User: What surface does this nanobody cover on its target, a 2Fe-2S ferredoxin-type domain-containing protein from Hyphomicrobiales?

Target: MSSKAVVTPRAPDGASFEIYLAWSDCTLNVEANQTALQVLLEAGVAISPGCFTGGCGECATAYVEGDMIHKDSCLNAADRQRLFCPCVSRARTSIVIAE

Starting binder: QVQLVESGGGLVQAGDSLRLSCAASGRTDILSKMAWFRQAPGKEREFVAAIELESGRTYYADSVRGRFTISKDNAKNTVNLRMNSLKSEDTAIYYCAARPKRASPRSPNDKEDDYWGQGTQVTVSS

This is the structural model for those sequences.
């Protein structure tokens, strides 16, 4: 049974989540192997892609709802309440972008 | 078919307030949402604020949050944008948009059947 320790699997930080685009009235799925930036750009959302590492802030995008997992190195705590870097950051819940 | 007419634009000073109105006419019963967009010279059109007509739920762009208020007139298919604490970067042509109801969820690749007004100029001088 368990020469292996019993470890409750943790959901990876890259678990899939949904983005609701409120004006467009559509829901996008960000798969575990995709970034939010990739999905938003494919959907036609105007975002400057920046450095792709979360360090420059060029891709910072406003969200109005959701439990964000911030992986950037460029936003301060106040900004993280309303902005995220879709090139690196993910969410525990669906998120809402006003668009 | 729906027609949208914006009004209320003008020249104001930084810190002033303005109220834009968008009157919808025609087959307004088919509409689910109305919104304001704006376009400054040399920039792409950007979302400002939206309201869901049945629920009254509102959404705002980050750049206007806390300063602008979108609202609906109960008696008329009119949507207003109250703009407080105006800044020079708010200078733009403001467009009213209306989105029809859909029976099914939109996909990101769906054609948009939105109705648009002709726009009203807002100029904020410092």

Expert: It covers a loop bearing W23, plus nearby strands and helices, with each chain numbered sequentially. Binder residues K33, A35, F37, F47, A97 and R99 surround target W23, while binder Y59 rests on target A22 and V96. All structures and binding effects here are computed, not measured.

User: What happens to binding with Y59→H + S107→D?

Expert: It probably deteriorates sharply. Binder Y59 in CDR2 originally covers target A22 and V96, and S107 in CDR3 grazes target C26. The mutant has no reliable placement, and neither edit can be singled out.

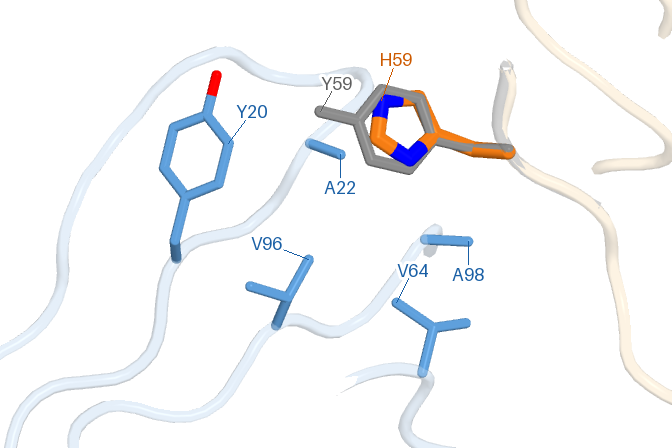
Y59→H overlaid on the earlier pose near target A22 and V96, with the old side chain gray, the new orange and target residues blue. Here and below, any dashes link polar atoms that lie close in one sampled model; the description keeps to bonds found in a majority of the models.

User: Should I prioritize K33→L + D114→E?

Expert: No, predicted binding falls, and the pose is uncertain. In CDR1, leucine cannot reproduce K33's hydrogen bonds to target Y20 and the A22 backbone, or its salt bridge to D25. That may explain the drop, although binder D114, which skims target W23, changes too.

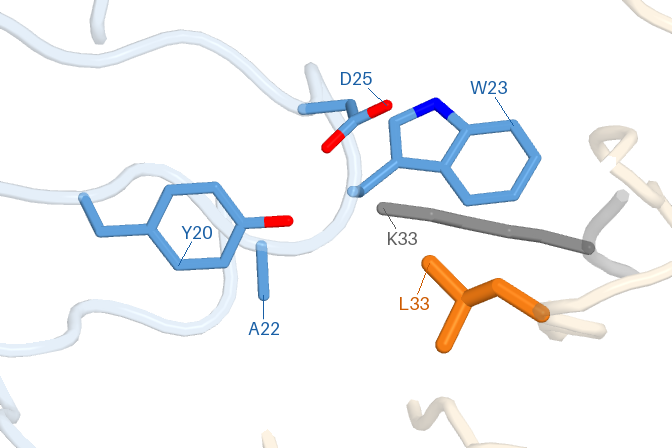
K33→L beside target Y20, A22, W23 and D25.

User: How would you classify A50→I: stronger, weaker or unchanged?

Expert: About unchanged, as modelled. This CDR2 alanine hardly reaches target W23, whereas isoleucine meets A22, W23 and A98. Binder F47 loses target W23 and binder D62 loses target A62, perhaps cancelling the gain. The edit is not kept.

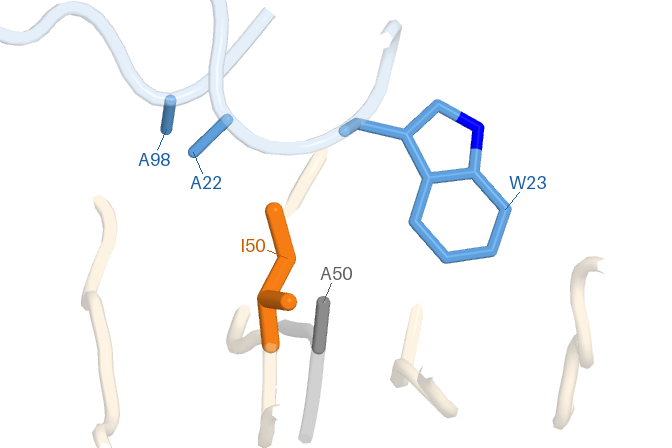
A50→I beside target A22, W23 and A98.

User: Does R99→W + R106→D beat the best design so far?

Expert: No, it is predicted to be far poorer, with no dependable pose. In CDR3, R99 originally hydrogen-bonds to the backbone of target W23 and S24, and R106 lies against target D25. Losing those bonds and putting an acid near D25 could both hurt.

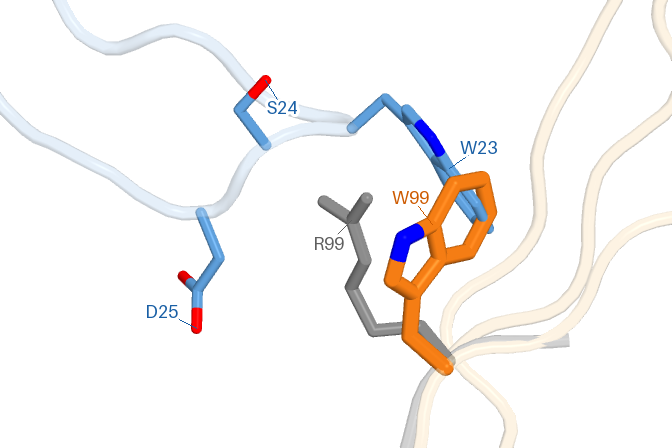
R99→W overlaid on the earlier pose near target W23, S24 and D25.

User: Weaker or stronger with Y59→V + R99→T?

Expert: Much weaker, by prediction. The shorter side chains plausibly miss the tyrosine's patch on target A22 and V96 and the arginine's backbone partners, but the mutant cannot be placed with confidence.

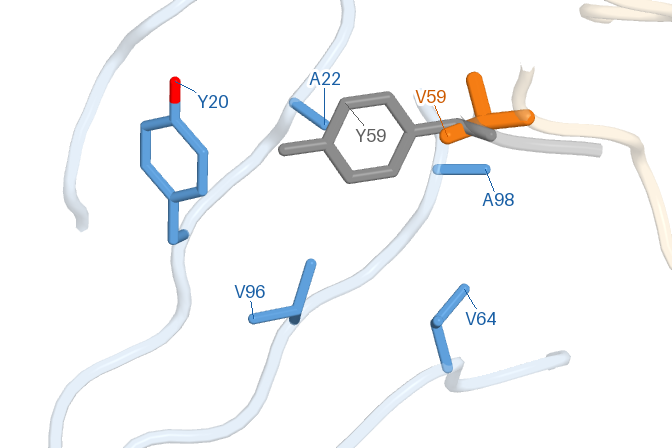
Y59→V beside target A22, V96 and A98.

User: How does binding respond to A97→V + R106→Q?

Expert: It probably stays level, so neither edit is kept. Valine preserves CDR3's contact with target W23, while glutamine leaves target D25 and just brushes C26. Binder K33 loses its salt bridge, but new contacts from binder A50 to target W23 and binder P108 to target L21 may compensate.

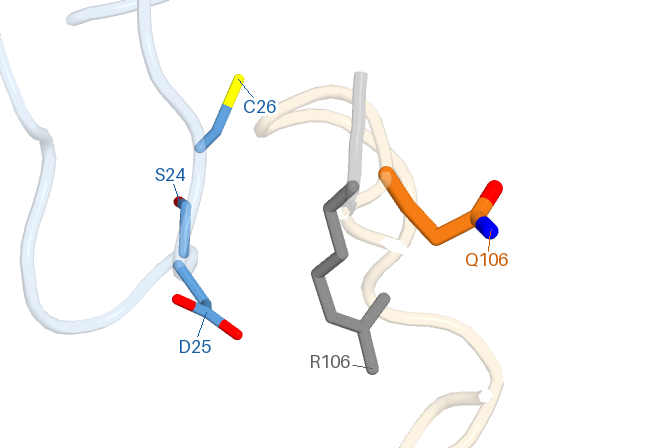
R106→Q beside target S24, D25 and C26.

User: Is A35→V + D114→Y worth prioritizing?

Expert: No, expected binding falls steeply. Binder A35 in CDR1 sits against target W23, which D114 in CDR3 only grazes. Larger residues might crowd the tryptophan, though no trustworthy pose confirms this.

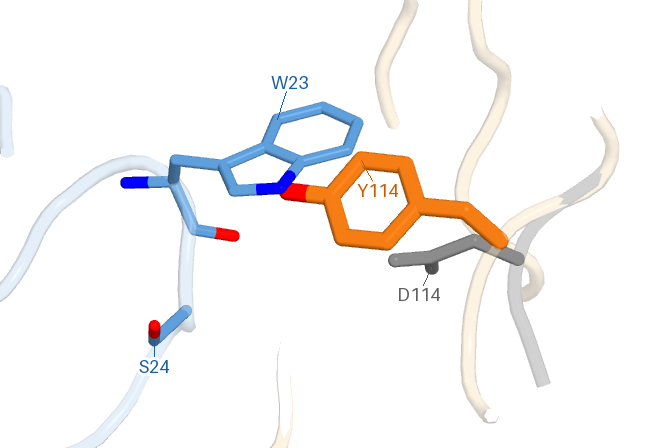
D114→Y overlaid on the earlier pose near target W23 and S24.

User: Where does Y59→A belong: stronger, weaker or unchanged?

Expert: Far weaker in the prediction, with no settled pose. This lone edit removes the ring covering target A22 and V96, suggesting that this nonpolar patch needs a large partner.

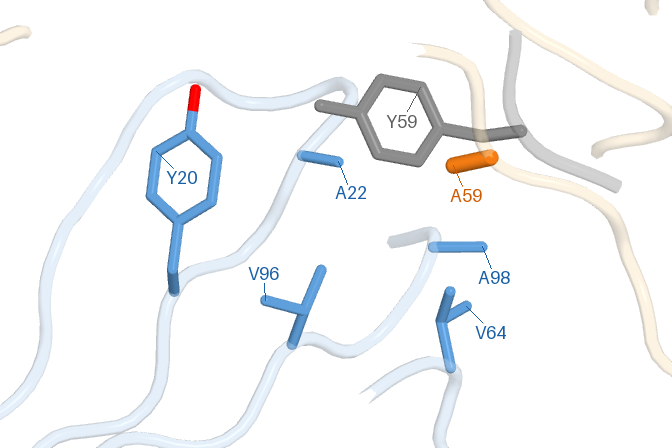
Y59→A beside target A22, V96 and A98.

User: Is A97→D better than the best design so far?

Expert: No, its predicted binding is much poorer. Binder A97 lies against target W23, where burying a charge is probably costly. The mutant's own contacts are uncertain.

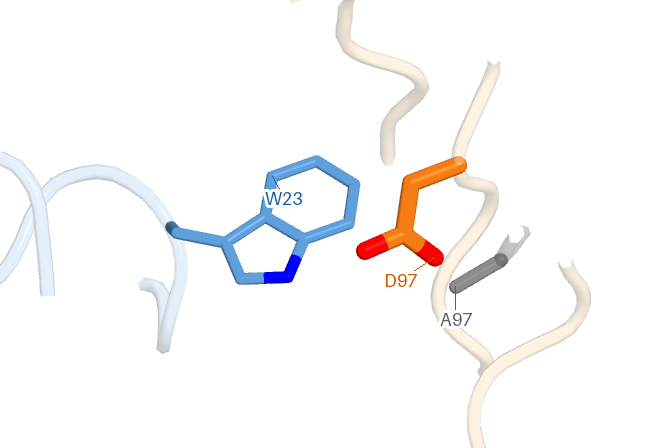
A97→D beside target W23.

User: Is binding weaker or stronger with P108→Y?

Expert: Stronger, as computed. The CDR3 proline touches target L28 and A43, whereas tyrosine spreads across L21, S24, A43, G44 and V45. Its broad ring seems to suit this largely nonpolar surface, and binder R106 gains a salt bridge to target D25. This becomes the best design so far.

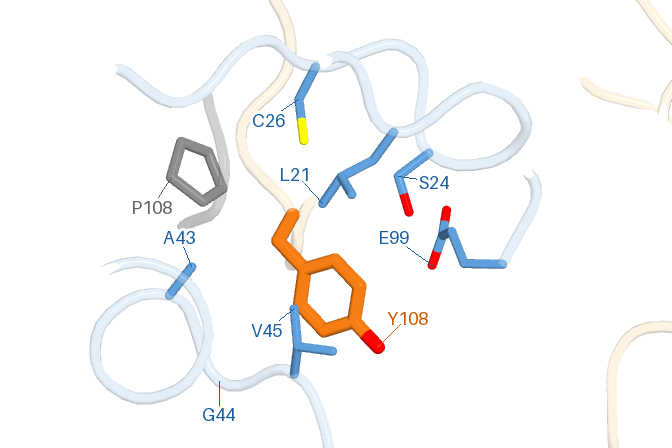
P108→Y beside target L21, S24, A43, G44 and V45.

User: With Y108 carried forward, what does R106→K do to binding?

Expert: It probably deteriorates greatly. Lysine keeps the charge but loses the salt bridge, only skimming target D25 and C26. Arginine's reach and flat, branched tip may matter. Binder F47 and Y59 also shed contacts, while D62 trades one and Y108 gains one.

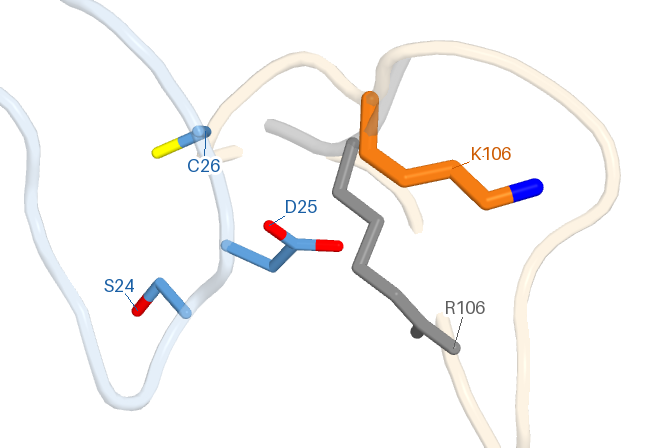
R106→K beside target S24, D25 and C26.

User: Should R106→S be a priority?

Expert: No, modelled binding falls. Serine appears too short to reach target D25 and makes no lasting contact, while binder F47, Y59 and D62 also lose some packing. The contacts do not explain why it fares less badly than lysine.

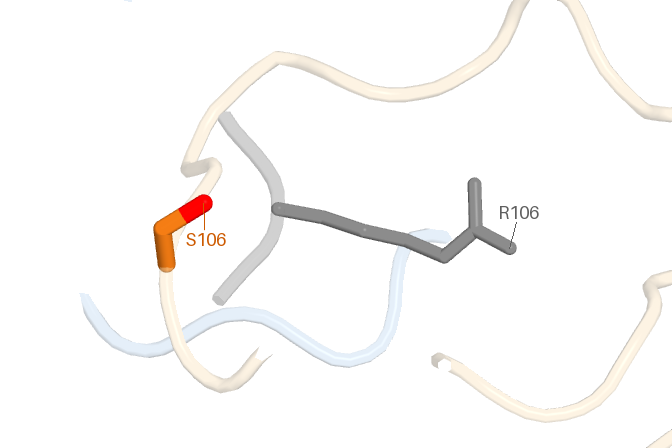
R106→S with the old binder overlaid on the new pose and no target residue close enough to draw.

User: Which bin fits A35→S + Y108→V: stronger, weaker or unchanged?

Expert: Much weaker, by prediction, and without a clear pose. Serine brings a polar group beside target W23, and valine removes the ring spanning target L21 and A43 to V45. Either could be responsible.

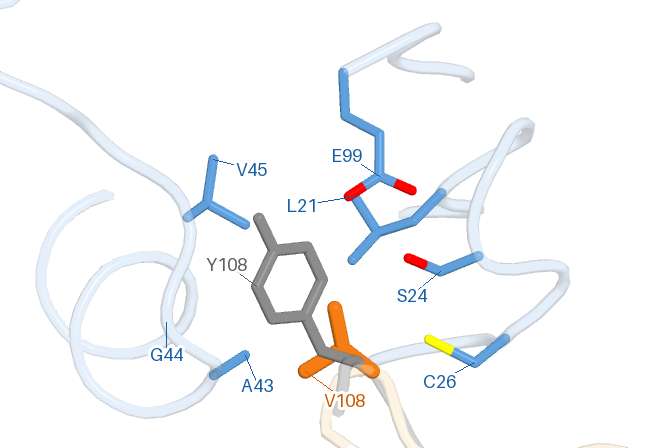
Y108→V beside target L21, A43, G44 and V45.

User: Does E52→D + S107→D improve on the best design so far?

Expert: Yes, it is predicted to bind better, and both edits carry forward. Binder position 52 in CDR2 loses its faint touch on target Y20, while 107 goes from brushing target S24 and C26 to brushing only C26. Binder K33 also loses its salt bridge. These contacts do not explain the gain, and neither edit can take the credit alone.

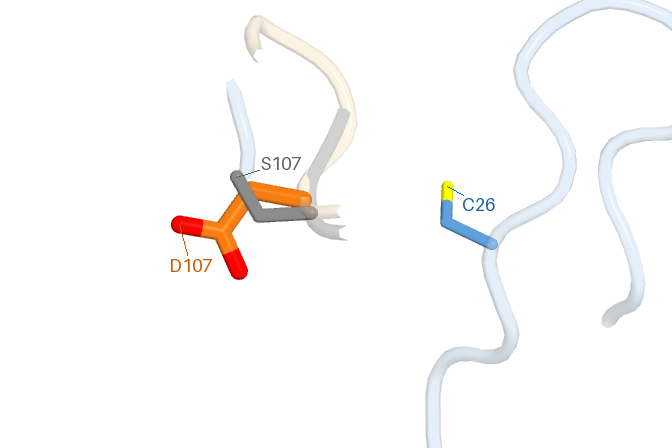
S107→D beside target C26.

User: On that background, weaker or stronger with Y59→F + R106→H?

Expert: Far weaker, as modelled. Phenylalanine retains the contacts with target A22, V96 and A98, but histidine loses arginine's hold on target D25. That points tentatively to position 106, even though binder K33 regains its salt bridge.

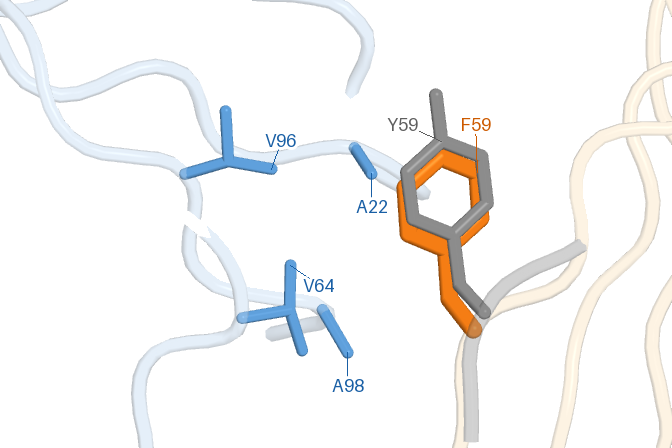
Y59→F beside target A22, V96 and A98.

User: What happens with R106→K now that the binder carries D52 and D107?

Expert: Binding probably drops sharply again. Lysine merely grazes target D25 and C26, and nothing else shifts, strengthening the inference that arginine's packing and salt bridge with D25 matter.

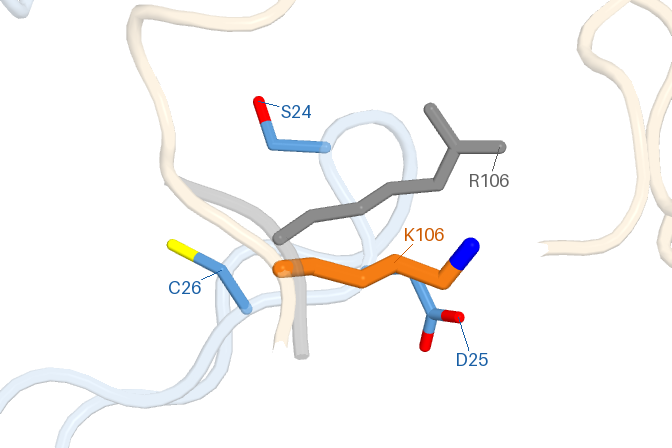
R106→K beside target S24, D25 and C26.

User: Would you prioritize A35→Y + D107→G?

Expert: No, predicted binding falls heavily, and no convincing pose emerges. Tyrosine may overfill alanine's space beside target W23, while glycine removes a light touch on target C26 and could loosen CDR3.

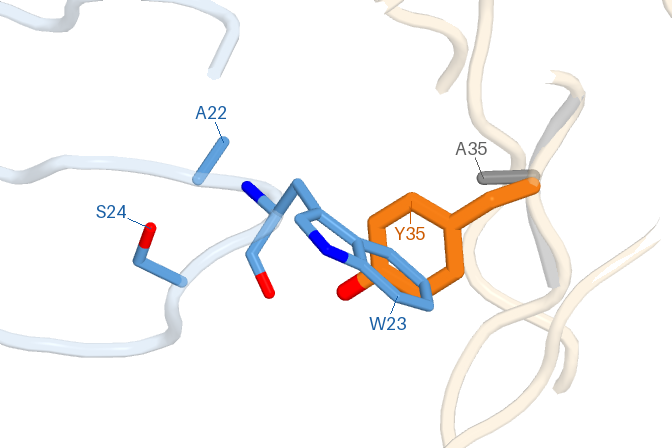
A35→Y overlaid on the earlier pose near target A22, W23 and S24.

User: Which design is best overall?

Expert: The one carrying E52→D + S107→D + P108→Y. It is predicted to bind far better than the start, with moderate confidence in its interface.

Final binder: QVQLVESGGGLVQAGDSLRLSCAASGRTDILSKMAWFRQAPGKEREFVAAIDLESGRTYYADSVRGRFTISKDNAKNTVNLRMNSLKSEDTAIYYCAARPKRASPRDYNDKEDDYWGQGTQVTVSS

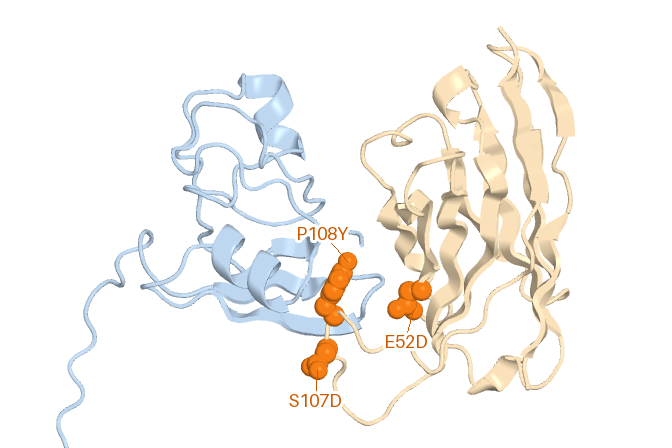
The whole final complex, with the target pale blue, the binder pale orange and side chains that differ from the start as orange spheres.

User: What does this target want from a binder?

Expert: The predictions favor a snug pocket for target W23, lined by small binder residues at 35 and 97 and the framework aromatics F37 and F47. Around it, they favor keeping binder K33 and R99 for hydrogen bonds, tyrosines at 59 and 108 for the flanking nonpolar patches, and arginine at 106 for target D25. Aspartates at binder 52 and 107 are favored as a pair, for unclear reasons.

They argue against an acid at binder 97, stripping the ring from 59, or replacing R106 once Y108 is present, even with lysine. Bulk or polarity at binder 35 also looks unfavorable, though that evidence comes only from paired edits.